Engineer: A phenylalanine sits on a loop of our target, an actinoporin from Pocillopora, at the site facing a 71-residue minibinder.

The target is: MDPVIPADQLGPKVLEEVFKSMSPTNRGIAIGIANETSHQWNAMNAYFYSGSPGPNVLPEFVKSQEAILYTATKPTGLPRGSVGVITFFIPDDNMTVAVMFSVPFDRNLFENWWDAKVYRNKTEADYNVWSFMYYNHNPFRGDDGWHEKQISEGYRVKGIMTSTGQCKLQLKIWKPESLQTEITA

The starting binder is: MYEFRRRQAREHGLDPDFLAVLAHGGPFRLPDGRVVEIDPSSPEARALARRINRELDADPEYRAARRANRQ

Modelled complex:
Amino acid sequence: MDPVIPADQLGPKVLEEVFKSMSPTNRGIAIGIANETSHQWNAMNAYFYSGSPGPNVLPEFVKSQEAILYTATKPTGLPRGSVGVITFFIPDDNMTVAVMFSVPFDRNLFENWWDAKVYRNKTEADYNVWSFMYYNHNPFRGDDGWHEKQISEGYRVKGIMTSTGQCKLQLKIWKPESLQTEITA
Amino acid sequence: MYEFRRRQAREHGLDPDFLAVLAHGGPFRLPDGRVVEIDPSSPEARALARRINRELDADPEYRAARRANRQ
């Protein structure tokens, strides 16, 4: 499936189609990330605590007001989850956007989690980035509900993650302009 | 929240990142240096995860942190 679409076309129907493009899996995820900043994001890398990418991999870049469609799944034939971090560099701001997802194997004692964080400078996804976001950055539960928070460097994130092992995560990231600055200018 | 889980793992003599292994499976280094594959569906892994969750839920400090962090 096309890995980049207009951001205003991102939604549950397209994520369901993207998910279904994967080989059948009971621990996998389709991720839609809307770049609602004013700058292009250049993909950097993906780190997997568990699993691997599906048929939709990181594109080279995503423009302002476009969305990436990404897929990931558990290791074939193993009792493992689908867990990792993907990163994008914003050259114009010298910032790195990191998105963490966690779809655990054990569905009874553990839940889905997701998070977003912005780092200063190029920051590749690795074990340390994943571990910090998973354990220390107050991730959101994948509870079929919308969540929103201020993240570092003046960015905001809003998203929704489903609660099952056949997971869909939709989110957007933007950098709000100050209404006070606009009024006084 | 995750500092409580890391602390609880240490109280059981386990790697602080053991929670991720219970949730997602994968290789785990034992204190004696051996590396084993943890099956999160095994009765032993489930029992340990339930025990850790019960101990956390009984901890007043953890419960207060959960309340402050909920939606």

Analyst: That is target Phe110, and the site also includes a helix bearing Tyr127, Tyr134 and Tyr135. All structures and binding changes here are computed, not measured.

Engineer: Which way does affinity shift with binder Asp17 to Val and Pro27 to Ser?

Analyst: Downward; predicted affinity drops. Asp17, in helix 2, hydrogen-bonds to target Tyr127, while Pro27 only grazes target Arg80. The variant cannot be placed reliably. Losing the carboxylate may be the cost, but neither substitution is isolated.

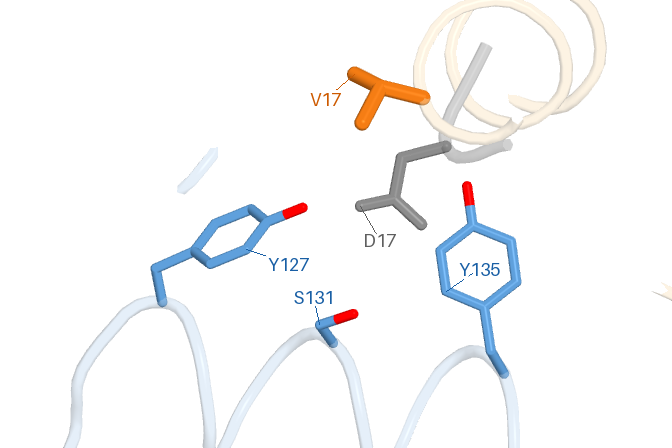
Asp17 to Val, overlaid on the earlier pose near target Tyr127 and Tyr135, with the old side chain gray, the new one orange and target residues blue. The close-ups each come from a single predicted structure, whose polar contacts are dashed; some don't hold up in repeat predictions, and the text doesn't count them.

Engineer: How does pairing Asp17 to Val with His24 to Val affect the bound state?

Analyst: The model destabilises it, leaving its geometry uncertain. Binder His24 nestles against target Tyr49, Val83 and Pro104 and hydrogen-bonds to Ser102 and Tyr134. Valine lacks that polar ring, though losing Asp17 could also explain the drop.

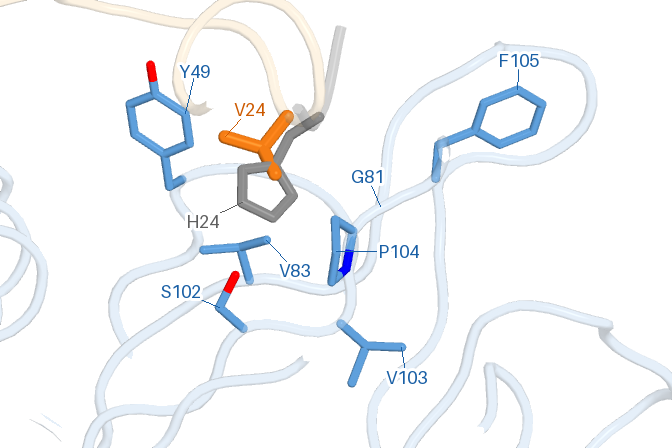
His24 to Val among target Tyr49, Val83, Ser102 and Pro104.

Engineer: Where, if anywhere, do Glu37 to Tyr and Asn53 to Tyr move binding?

Analyst: Downward, in the prediction. Binder Glu37, on strand 2, forms a salt bridge with target Arg80, and Asn53 brushes target Leu109. No dependable pose emerges, but tyrosine cannot replace that charge.

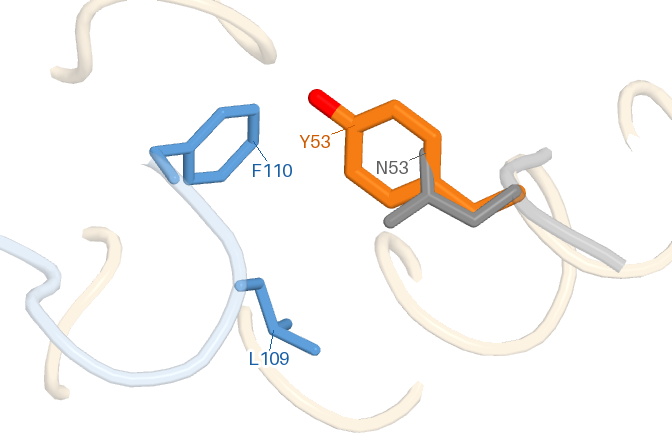
Asn53 to Tyr, overlaid on the earlier pose beside target Leu109 and Phe110.

Engineer: With Arg46 to Glu and Ala49 to Ile, is the binder stronger or weaker?

Analyst: Weaker, as modelled. In helix 3, Arg46 skims target Asp106 and Leu109, and Ala49 rests on target Phe110. Glutamate might repel Asp106, or isoleucine crowd the ring; the variant's placement is too uncertain to tell.

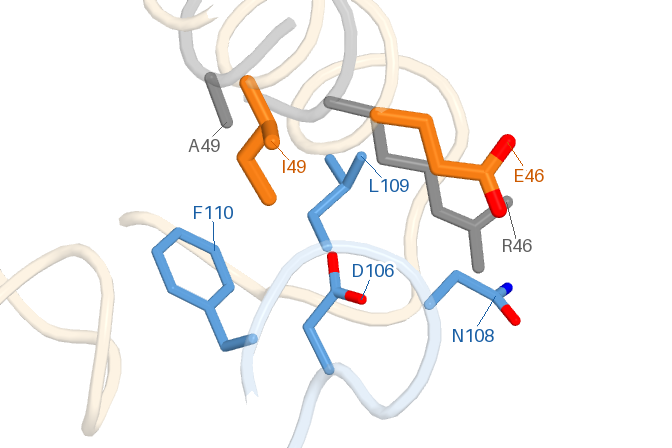
Arg46 to Glu and Ala49 to Ile, overlaid on the earlier pose near target Asp106, Leu109 and Phe110.

Engineer: Predict the affinity shift for Tyr2 to Pro with Asp57 to Glu.

Analyst: Upward; affinity is expected to rise, and both carry forward. At the start of helix 1, where proline is well tolerated, Pro2 keeps tyrosine's contacts with target Tyr134, Tyr135 and Pro139 and adds Trp113. Position 57 has no lasting contact either way. Binder Arg5 and Arg6 gain hydrogen bonds to the target's Leu109 backbone and Ser131, respectively, while His24 loses its bond to Tyr134. Helix 1 may seat better.

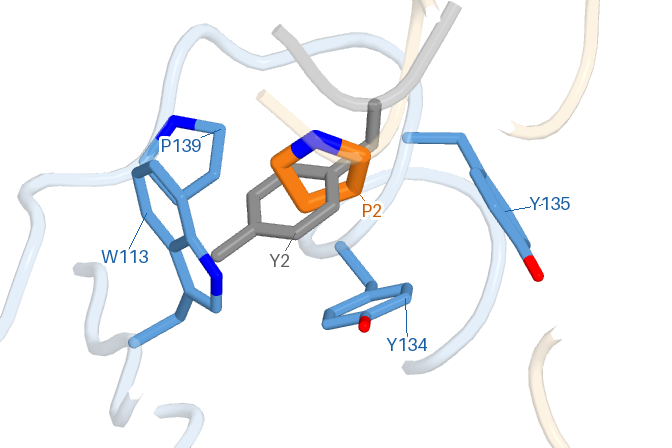
Tyr2 to Pro near target Trp113, Tyr134, Tyr135 and Pro139, with the old binder overlaid on the new pose.

Engineer: What does Ala23 to Met do to the bound state?

Analyst: Its predicted stability is about the same, so alanine stays. Both residues bond through their backbone to the backbones of target Phe105 and Asp106, and both touch Phe110. Methionine also reaches target Tyr134, but binder Arg5 loses its bond to Leu109, perhaps cancelling the gain.

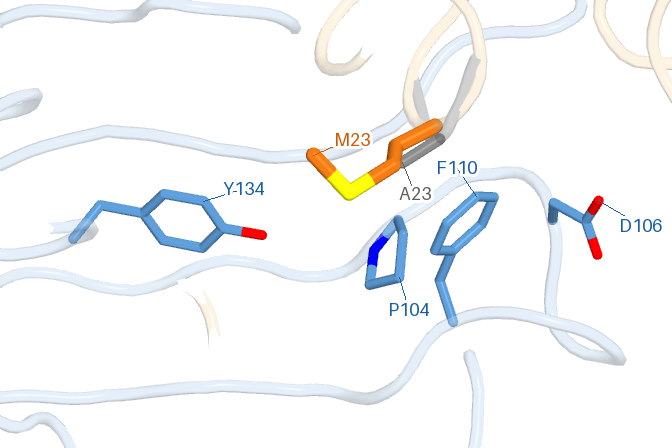
Ala23 to Met near target Asp106, Phe110 and Tyr134.

Engineer: In what direction do Arg6 to Pro and Pro40 to Val move binding?

Analyst: Sharply downward in the model, with no trustworthy pose. Arg6 bonds to target Ser131 and lies against Tyr135; loop residue Pro40 meets target Pro79 and Phe105. Proline within helix 1 may break it, and valine may loosen the loop.

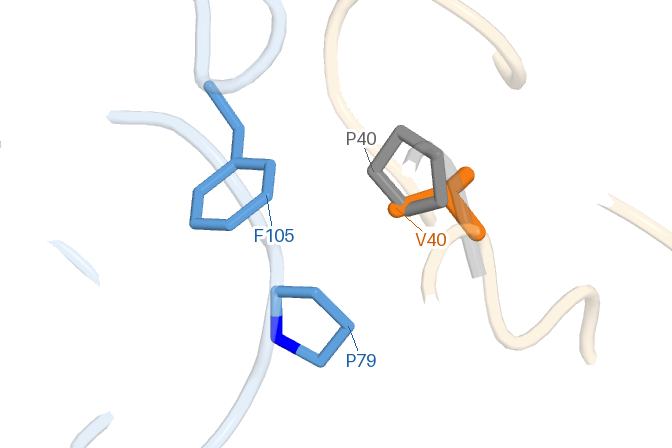
Pro40 to Val beside target Pro79 and Phe105.

Engineer: Do Glu3 to Lys and Leu19 to Pro give a stronger or weaker binder?

Analyst: Stronger by prediction, making this the best design so far. Lys3, like the glutamate, only grazes target Tyr135 and Asn138. Pro19 keeps leucine's faint contact with target Phe110 and also brushes Tyr135. Binder Asp17 gains a hydrogen bond to target Tyr49, and Ala20 regains one to Tyr135, although His24's backbone bond to target Gly81 and Arg66's salt bridge to target Glu111 disappear. Proline may adjust the start of helix 2, but either substitution could be responsible.

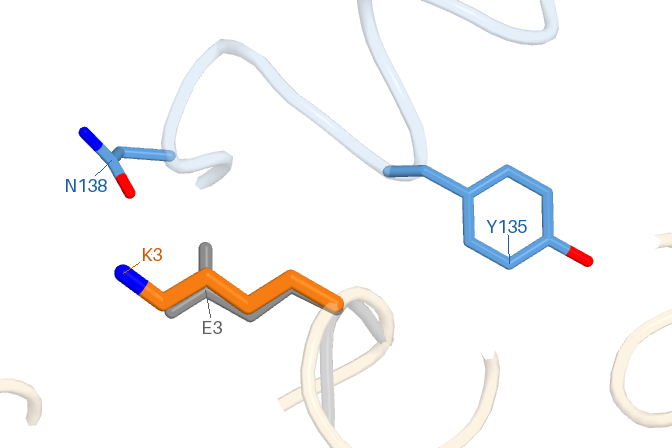
Glu3 to Lys near target Tyr135 and Asn138.

Engineer: Which way does Arg70 to Lys shift affinity?

Analyst: Neither; predicted affinity is about unchanged, and arginine stays. Arg70, in the binder's tail, lies near the similarly positive target Arg141, whereas lysine makes no persistent contact. That repulsion seems to matter little.

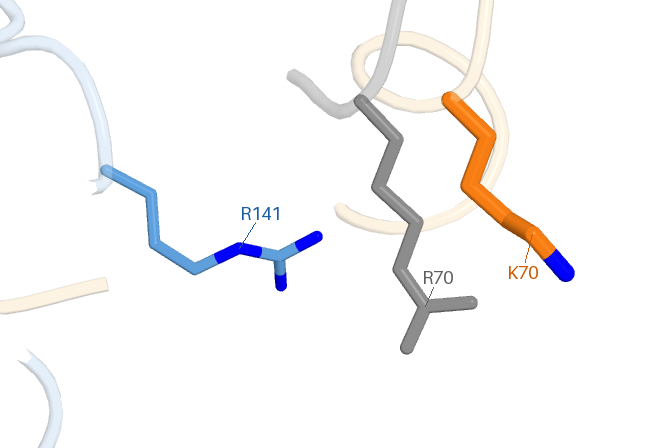
Arg70 to Lys with target Arg141.

Engineer: How does the bound state respond to Pro2 to Val with Asn53 to Asp?

Analyst: It is greatly destabilised in the model, and its arrangement is unclear. Pro2 contacts target Trp113, Tyr134 and Tyr135, and Asn53 now bonds to the target's Leu109 backbone. Valine may fit those rings poorly, and aspartate lacks asparagine's hydrogen-bond donor.

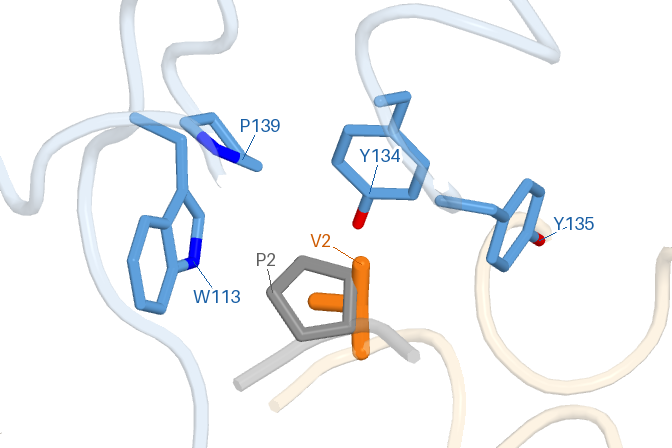
Pro2 to Val among target Trp113, Tyr134 and Tyr135.

Engineer: Where do Leu22 to Gln and Arg50 to Gln take binding?

Analyst: Far downward, as computed. Leu22 leans on target Phe110, and Arg50 on target Leu109. The new contacts are uncertain, but glutamine plausibly covers this hydrophobic patch less well than leucine or arginine's long stem.

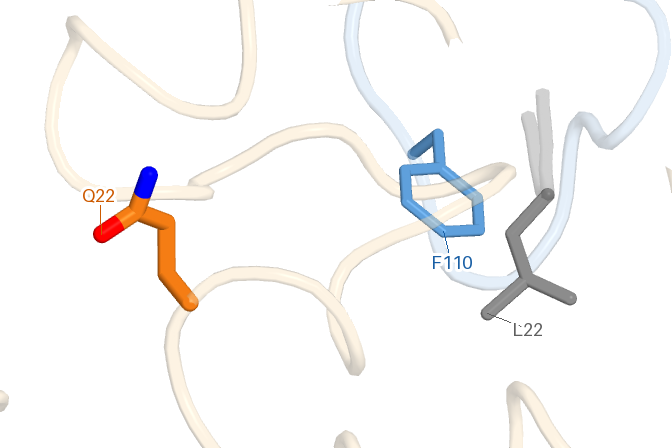
Leu22 to Gln, overlaid on the earlier pose beside target Phe110.

Engineer: Is the binder stronger or weaker with Phe28 to Val?

Analyst: Stronger in the prediction, so valine is kept. Neither residue, on strand 1, steadily touches the target, so direct contacts don't explain it. Binder His24 recovers its backbone bond to target Gly81, and Arg66 no longer sits close to target Arg141, suggesting an indirect adjustment.

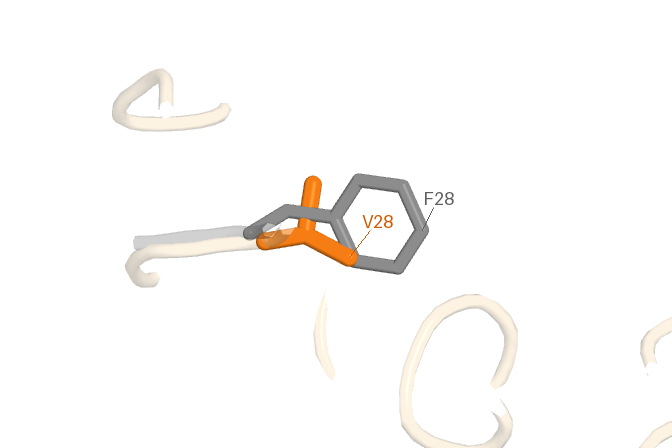
Phe28 to Val, with no target residue close enough to draw.

Engineer: Predict the affinity shift for Arg5 to Tyr with His12 to Ala.

Analyst: Upward; modelled affinity rises, and both are retained. Position 5 gives up its bond to target Leu109 and salt bridge to Glu111, keeps Phe110, and adds Tyr134 and Tyr135. Position 12 has no stable contact before or after. Binder Arg6 switches its hydrogen bond from target Ser131 to Tyr127, and Asp17 from target Tyr49 to Tyr135. A ring may suit this aromatic surface, though its contribution is not isolated.

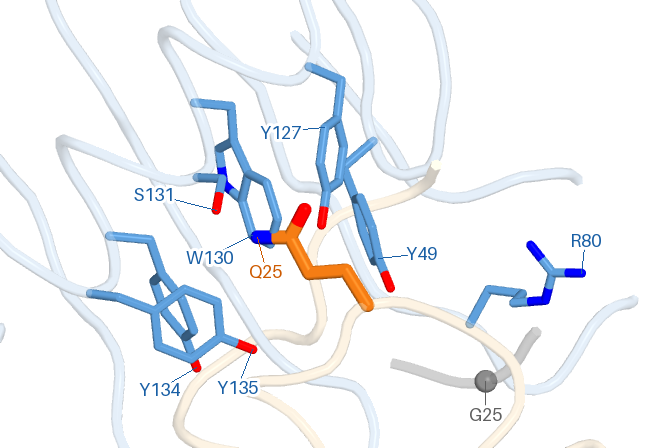
Gly25 to Gln, a separate substitution, overlaid on the earlier pose with target Tyr49, Arg80 and Tyr134.

Engineer: Step back to the design just after Phe28 to Val, since one variant precedes the changes at positions 5 and 12. How do Gly25 to Gln and Pro40 to Phe affect that bound state?

Analyst: They strongly destabilise it in the prediction, leave no convincing pose, and are not kept. Gly25 lightly touches target Pro79 and Arg80, while Pro40 rests on Pro79 and Phe105. Larger residues may distort these binder loops.

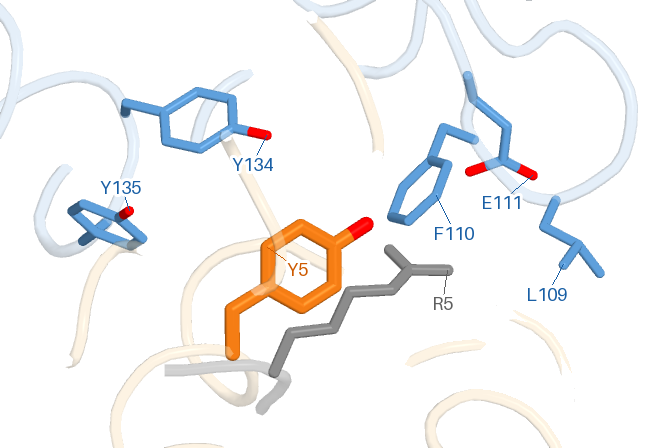
Arg5 to Tyr among target Phe110, Glu111, Tyr134 and Tyr135.

Engineer: On the best design so far, with Tyr5 and Ala12, where does Arg50 to Pro move binding?

Analyst: Steeply downward, by prediction. Proline still touches target Leu109, but binder Ala49 slips from target Phe110 to Leu109, and Tyr5 loses target Tyr134 and Tyr135. Proline probably distorts helix 3, shifting the wider interface.

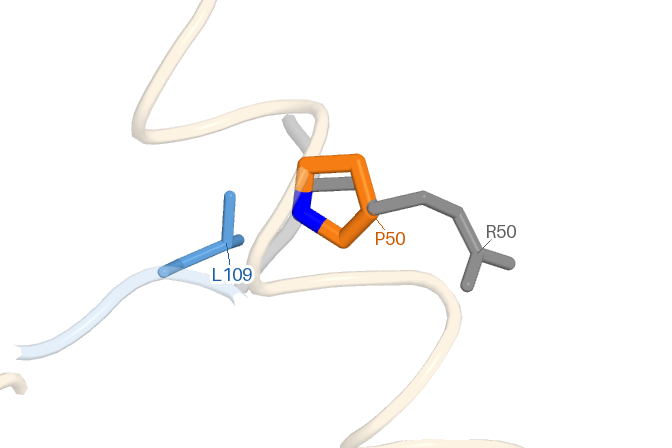
Arg50 to Pro beside target Leu109.

Engineer: Which design is best overall?

Analyst: The one carrying Pro2, Lys3, Tyr5, Ala12, Pro19, Val28 and Glu57. It is predicted to bind far better than the start, with a confidently modelled interface.

Its sequence is: MPKFYRRQAREAGLDPDFPAVLAHGGPVRLPDGRVVEIDPSSPEARALARRINRELEADPEYRAARRANRQ

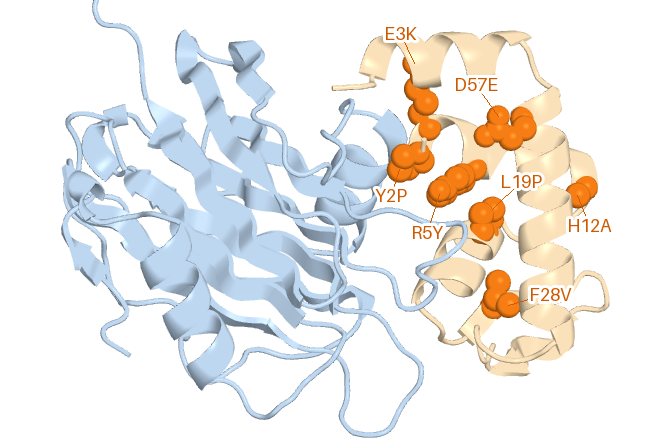
The final complex, with the target pale blue, the binder pale orange and side chains that differ from the start as orange spheres.

Engineer: What does this target want from a binder?

Analyst: The predictions favor proline at binder position 2 against target Trp113 and Tyr134, and an aromatic ring at 5 spanning Phe110, Tyr134 and Tyr135. Binder Arg6 and Asp17 supply hydrogen bonds to the target's tyrosines. Leu22 and small alanines at 23 and 49 cover target Phe110, while Arg50 and Asn53 meet target Leu109. His24 offers a polar ring to target Ser102, Glu37 a negative charge to target Arg80, and Pro40 a compact surface to target Pro79 and Phe105.

They disfavor proline inside helices, as opposed to near their starts, along with bulk at 25 and 40, polar replacement of Leu22, and loss of the polar groups at 17, 24 and 37. Most of these preferences are inferred from paired substitutions, so each remains tentative.